Designing a Nanobody Against Ribosomal Protein L29

The target is 50S ribosomal protein L29 from Thermoplasma: MVKIMNDKMKELVRLSSESSALDRDIIEKQLEIKKRIMRVSGLISLYRIKKGSDPPVELLKIRDRLFNEYMKK

The starting binder is a nanobody (VHH) of 118 residues: QVQLVEYGGGSVQAGGYLRLSCVASGSTFSIQATGWYRQAPGKERELVASIFSSGSTDYADSVKGRFTISRDNAKNTVYLQMNSLKPEDTAVYYCAAVAGLENLPLYWGQGTQVTVSS

Co-folded model of the target and the binder:
Amino acid sequence: MVKIMNDKMKELVRLSSESSALDRDIIEKQLEIKKRIMRVSGLISLYRIKKGSDPPVELLKIRDRLFNEYMKK
Amino acid sequence: QVQLVEYGGGSVQAGGYLRLSCVASGSTFSIQATGWYRQAPGKERELVASIFSSGSTDYADSVKGRFTISRDNAKNTVYLQMNSLKPEDTAVYYCAAVAGLENLPLYWGQGTQVTVSS
């Protein structure tokens, strides 16, 4: 492929996204926030499984803040 | 999988109050967060209040002390109590909810108009 096809795919993605650099930047920030939400949610689930109780409130507050950022756009 | 409907919009004089309702149906158990947004003509949509599954809340600075978000789980309803209304609060108000665990889709209501006359 694999390198040449990957480079072609990267260029096509760049060109299709170039219509608005601001819109692309917003989309990338949303994906990063989503990744952080999923990671924190996984830690909460593992804590509940291992300890049988809710995690410290600080971890729940981190998730709430990430949801708030996600909802802002 | 989640449907939201807003109620309670209308016209009031400055200094007045309104209470908006956002009634959820469908897979409501999966809702992680609900927010109230507003959009005035020619302006970007703005998140004004949020309530999370934990019960915590958050507010935009422009509405702190005047607006209160709350939830009644038995009715699958989120409320926005709007006090001390100002003409700049005039907008279409939308509720939206984040649901699920993996894709985190955002579900929207159709909106309800709030008009504040001076």

The site lies on the target's helices and centers on a hydrophobic patch formed by F67, Y70 and M71. In the starting complex, binder Q32 and A33 of CDR1 rest against target F67, and A33 also meets M71. Framework residues Y37 and L47 contact target M71 as well, with Y37 hydrogen bonding to its backbone and L47 reaching target K72.

CDR2 covers a more polar stretch. Binder S54 and S56 hydrogen bond to target D64, binder S50 and D58 do so to target N68, and binder F52 lies across target D64, F67 and N68. In CDR3, V98 sits on the hydrophobic patch, the backbone of N103 bonds to target K34, and L104 meets target K34, I37 and Y70.

Residues are numbered sequentially along each chain, not by an antibody scheme. All structures and binding effects described here are computed, not measured. Each variant is made from and compared with the current lead, initially the starting binder.

1. G35->D is predicted to be unfavorable for binding. Binder G35, in CDR1, only grazes target M71, and with aspartate there the nanobody has no reliable placement on the target. A likely reason is that the mutation brings bulk and polarity up against a nonpolar side chain.

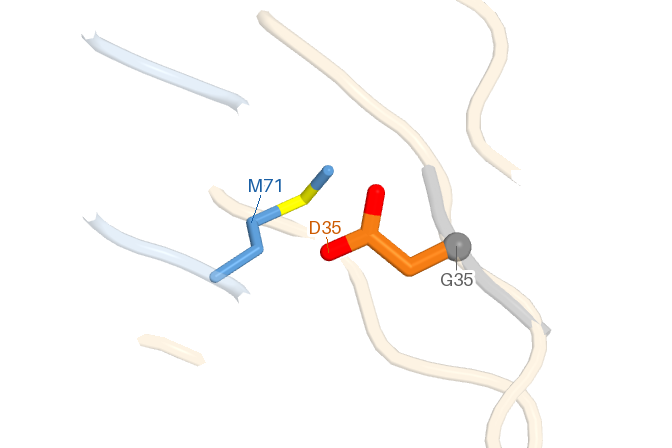
G35->D beside target M71, laid onto the earlier design's pose, with the old side chain in gray, the new one in orange and the target in blue. Dashes in these pictures mark polar contacts in a single prediction; the text goes by what most predictions agree on, which may be fewer bonds.

2. S50->Y amounts to a predicted setback. The small CDR2 serine hydrogen bonds to target N68, whereas the tyrosine variant yields no dependable model of the complex. Tyrosine also has a hydroxyl, but carries it at the far end of a ring that probably does not fit here.

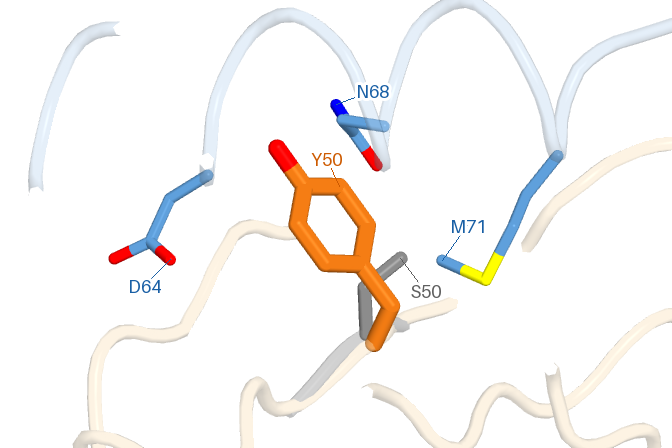
S50->Y laid onto the earlier design's pose, with target D64, N68 and M71.

3. With S54->K, predicted affinity is compromised. Binder S54 hydrogen bonds to target D64, and although lysine could in principle form a salt bridge there, the variant's binding mode is uncertain. A short hydrogen-bonding group seems to suit this position better than a long, charged one.

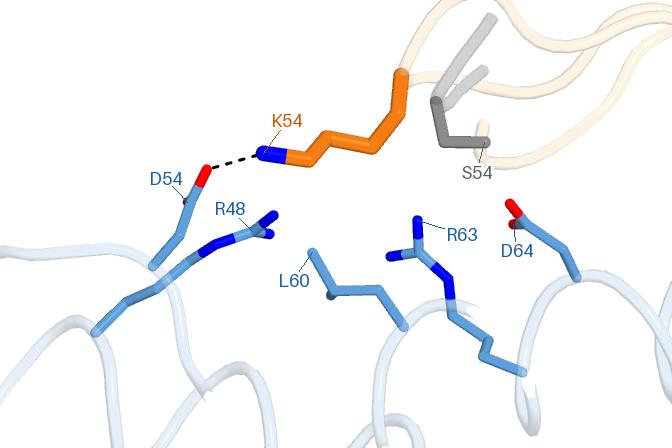
S54->K in the binder, with target R48, D54, L60, R63 and D64.

4. Of the current lead and the D58->T variant, neither is predicted to be the better binder. Threonine at this CDR2 position both packs against target N68 and hydrogen bonds to it, as aspartate does. Binder N103 gains a hydrogen bond to target K34 without evident benefit, and the mutation is not carried forward.

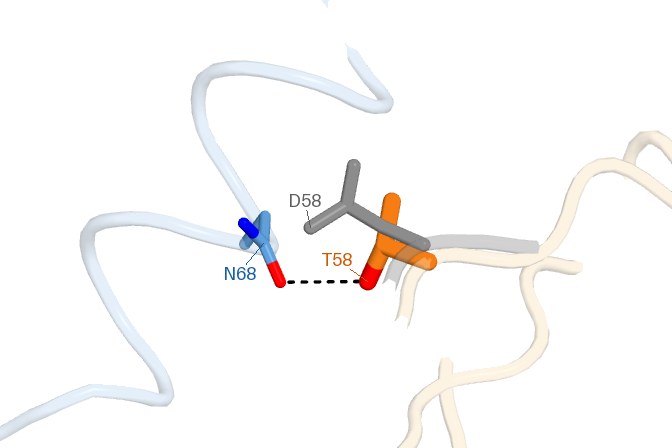
D58->T beside target N68.

5. With A33->I in place, the binder is expected to bind less well. The alanine methyl group nestles against target F67 and M71, but the isoleucine variant cannot be positioned with confidence. Isoleucine matches the patch in hydrophobicity, so its larger, branched shape is the more likely difficulty.

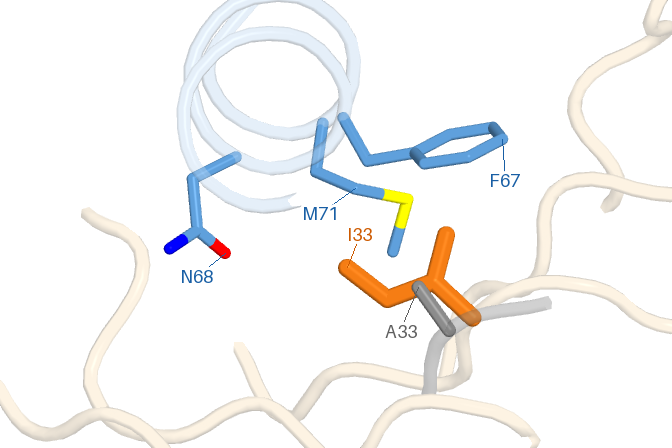
A33->I with target F67, N68 and M71.

6. The computed effect of S56->N on binding is favorable. Both serine and asparagine hydrogen bond from CDR2 to target D64, so the contacts alone do not explain the gain. The slightly longer amide may meet the carboxylate with better geometry. This variant becomes the current lead.

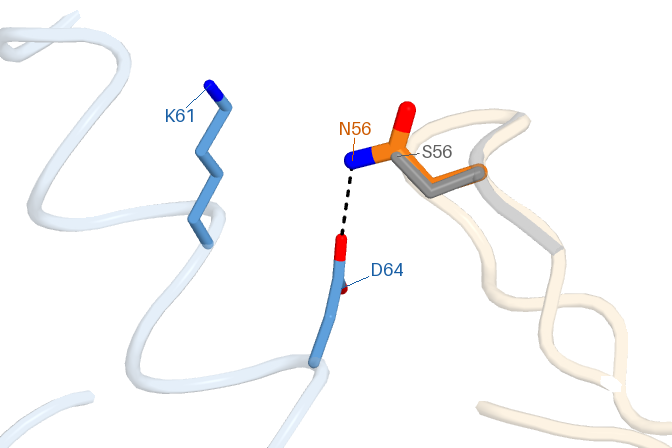
S56->N with target K61 and D64.

7. F29->S is predicted to be neutral for binding. Although binder position 29 belongs to CDR1, neither residue makes a persistent contact with the target, which probably explains why so large a chemical change matters so little. The current lead keeps F29.

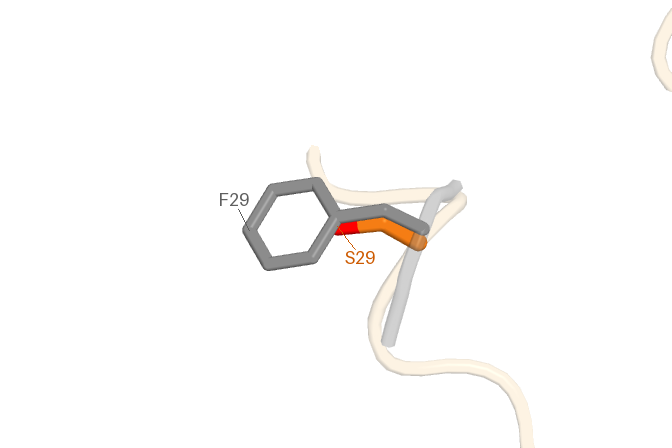
F29->S, with no target residue near enough to be drawn.

8. In summary, S54->D is a large predicted setback. The serine's hydrogen bond to target D64 gives way to a complex with no well-defined arrangement. Aspartate would put a negative charge next to that of D64, and repulsion is plausible. Since lysine also fares poorly, the position seems to prefer a small, neutral donor to either charge.

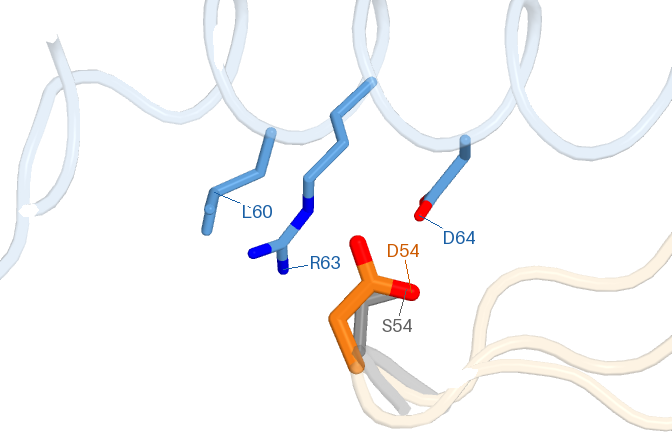
S54->D laid onto the earlier design's pose, with target L60, R63 and D64.

9. With D58->N, predicted affinity is improved. Asparagine still packs against target N68 but lacks the aspartate's hydrogen bond to it, so the contacts do not account for the result. Losing the charge while keeping the shape may be what helps, given that uncharged but differently shaped threonine brings no gain. The current lead now carries N56 and N58.

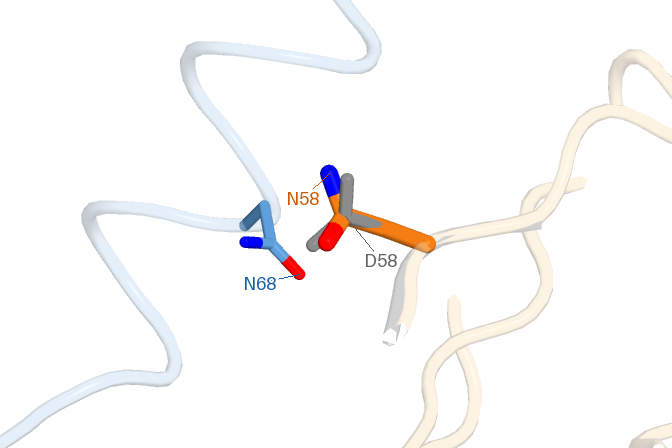
D58->N beside target N68.

10. Of the current lead and the V98->S variant, the lead is by far the better predicted binder. Binder V98 contacts target F67, Y70 and M71 at the heart of the site, and the serine variant finds no convincing fit. A smaller, polar side chain presumably leaves this hydrophobic surface poorly covered.

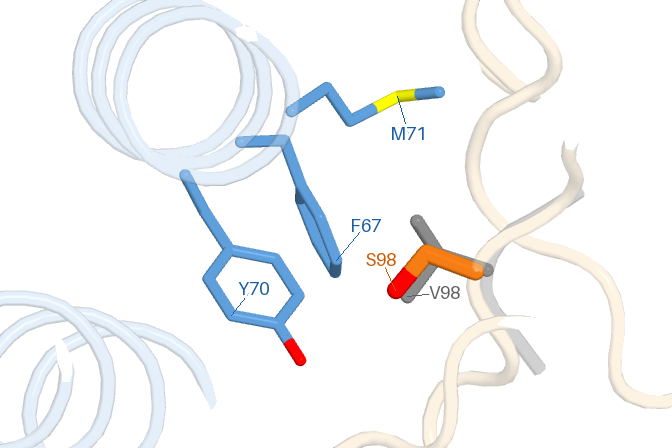
V98->S with target F67, Y70 and M71.

11. With N56->Y in place, the binder is expected to bind far worse. Binder N56 hydrogen bonds to target D64, while the tyrosine variant has no trustworthy bound structure. Serine and asparagine both make that bond, which suggests that the position suits a compact polar group and that the ring is too large.

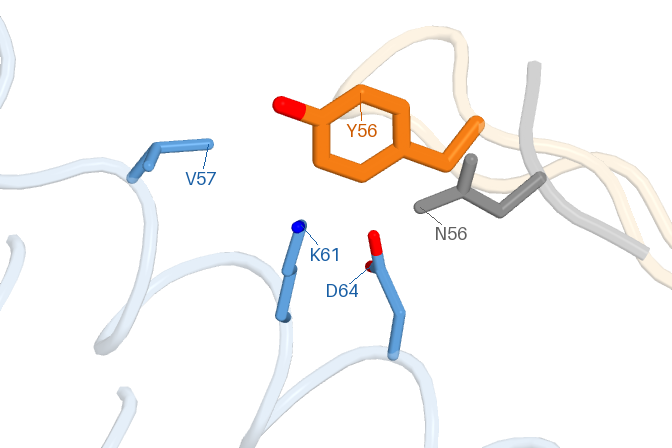
N56->Y with target V57, K61 and D64.

12. The modelled effect of N58->Q on binding is detrimental. Glutamine keeps the packing against target N68 and restores a hydrogen bond to it, and binder L104 picks up contact with target K34. These additions do not explain the decline, though ordering a longer, more flexible side chain may carry a cost. The current lead keeps N58.

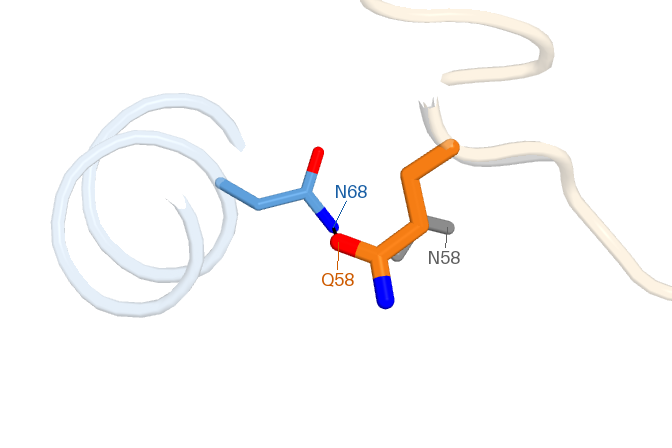
N58->Q beside target N68.

13. L104->R is predicted to be strongly unfavorable for binding. In the current lead, this CDR3 leucine lies against target I37, F67 and Y70, and its backbone hydrogen bonds to Y70. With arginine, no reliable complex emerges. Its positive charge is probably ill suited to a largely nonpolar surface bordered by target K34.

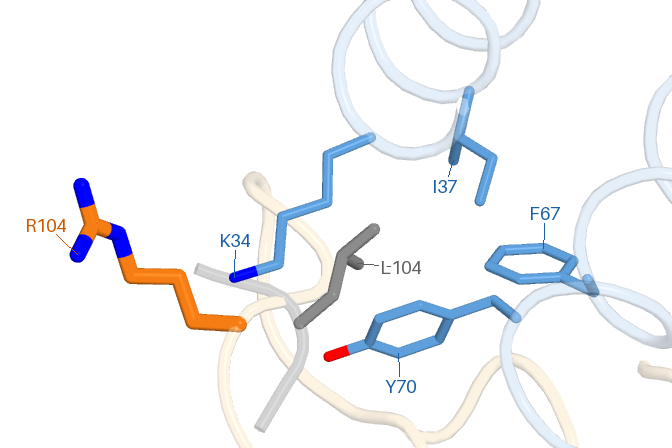
L104->R with target K34, I37, F67 and Y70.

14. G35->H amounts to a major setback in predicted binding. Glycine makes only glancing contact with target M71, and histidine leaves the nanobody's placement in doubt. Together with the aspartate result, this suggests that there is little room for a side chain at binder position 35.

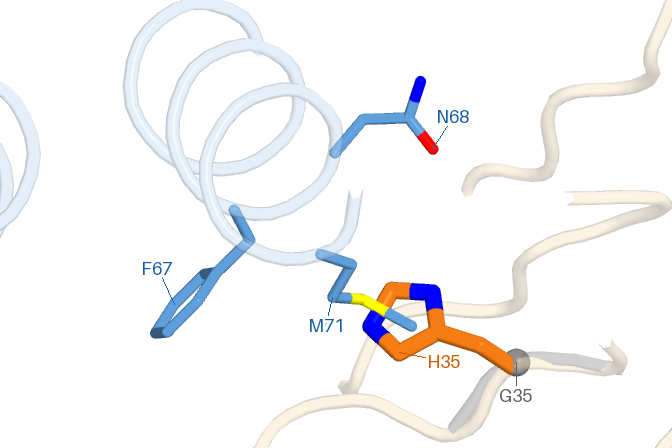
G35->H laid onto the earlier design's pose, with target F67, N68 and M71.

15. With L104->I, predicted affinity is severely compromised. Isoleucine retains the packing against target I37 and Y70 and the backbone bond to Y70, but trades target F67 for K34. Nearby, binder N103 exchanges its backbone hydrogen bond to target K34 for one from its side chain. Branching closer to the backbone may keep isoleucine from reaching F67, although such modest shifts do not fully explain so large a loss.

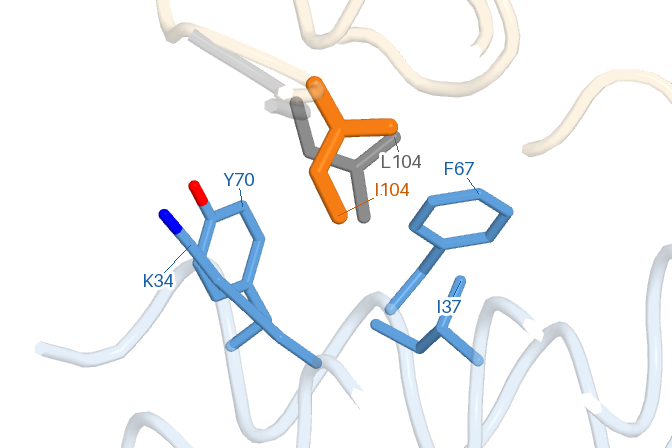
L104->I with target K34, I37, F67 and Y70.

16. Between the current lead and the F52->G variant, the prediction favors the lead. The CDR2 phenylalanine spans target D64, F67 and N68, whereas glycine merely brushes D64 and N68. Binder S50 gains contact with target M71, and the backbones of binder S53 and S54 now bond to target D64. However, the side-chain bonds from binder S54 and N56 to D64 disappear, as does the backbone bond from binder N103 to target K34. The ring thus appears both to cover the target and to hold its neighbors in position.

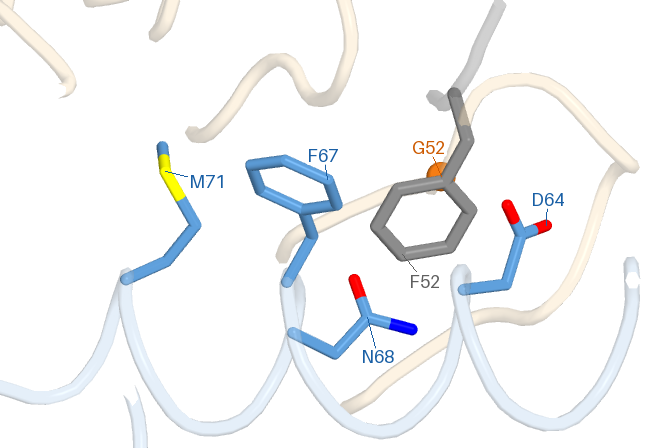
F52->G with target D64, F67, N68 and M71.

17. With L104->F in place, the binder is expected to bind better. Phenylalanine preserves leucine's contacts with target I37, F67 and Y70, including the backbone bond to Y70, and extends to target K34 and M38. The broad ring probably fills this surface more completely, without arginine's charge or isoleucine's loss of F67. F104 joins N56 and N58 in the current lead.

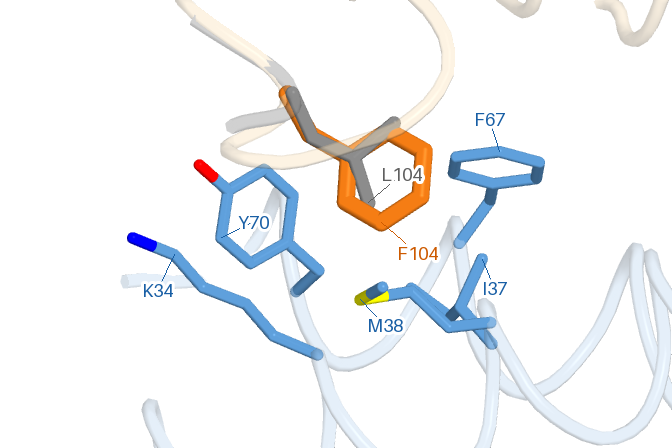
L104->F with target K34, I37, M38, F67 and Y70.

18. The computed effect of V98->G on binding is highly detrimental. Glycine removes the side chain that rests on target F67, Y70 and M71, and the variant has no credible binding geometry. As with serine, the likely cause is the loss of nonpolar packing at the center of the interface. The current lead keeps V98.

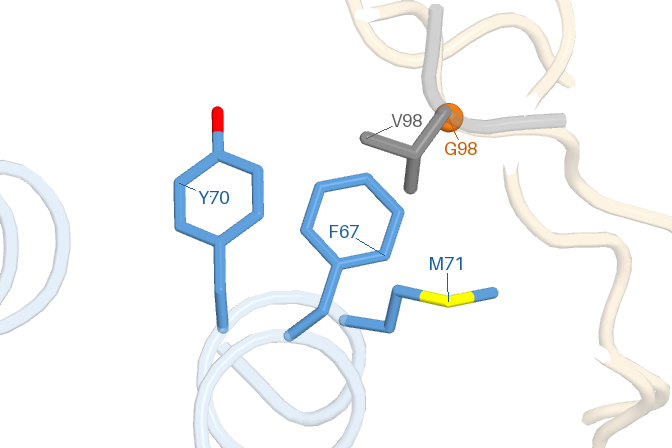
V98->G with target F67, Y70 and M71.

The best design overall carries S56->N, D58->N and L104->F: QVQLVEYGGGSVQAGGYLRLSCVASGSTFSIQATGWYRQAPGKERELVASIFSSGNTNYADSVKGRFTISRDNAKNTVYLQMNSLKPEDTAVYYCAAVAGLENFPLYWGQGTQVTVSS

It is predicted to bind far better than the starting nanobody, although its interface is modelled with only moderate confidence.

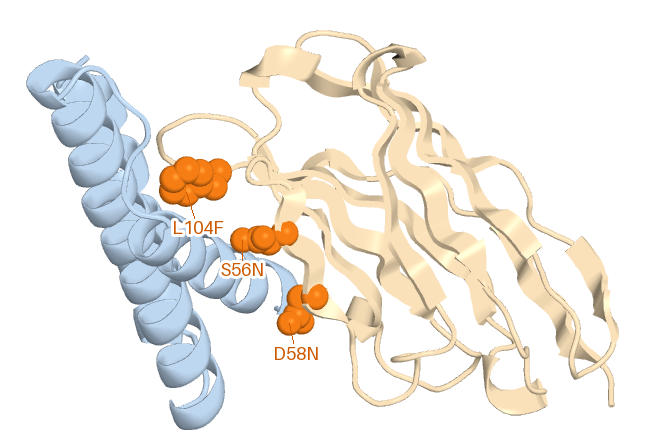
The whole final complex, with the target in pale blue, the binder in pale orange and the side chains that differ from the start as orange spheres.

The predictions favor a binder that covers target F67, Y70 and M71 with nonpolar side chains of closely matched shape. Binder V98 and F52 carry this central packing, and phenylalanine at 104 extends it across target K34, I37 and M38. Binder Q32, Y37, L47 and N103 also contact the target, but their preferences are untested. Along the polar edge, compact, uncharged residues are favored: binder S54 and N56 facing target D64, and binder S50 and N58 facing target N68.

The predictions disfavor added bulk at binder positions 33, 35 and 50, either charge at 54, a large ring at 56 and a longer amide at 58. They also argue against stripping the hydrophobic side chain from 52 or 98, and against placing either a positive charge or a β-branched residue such as isoleucine at 104.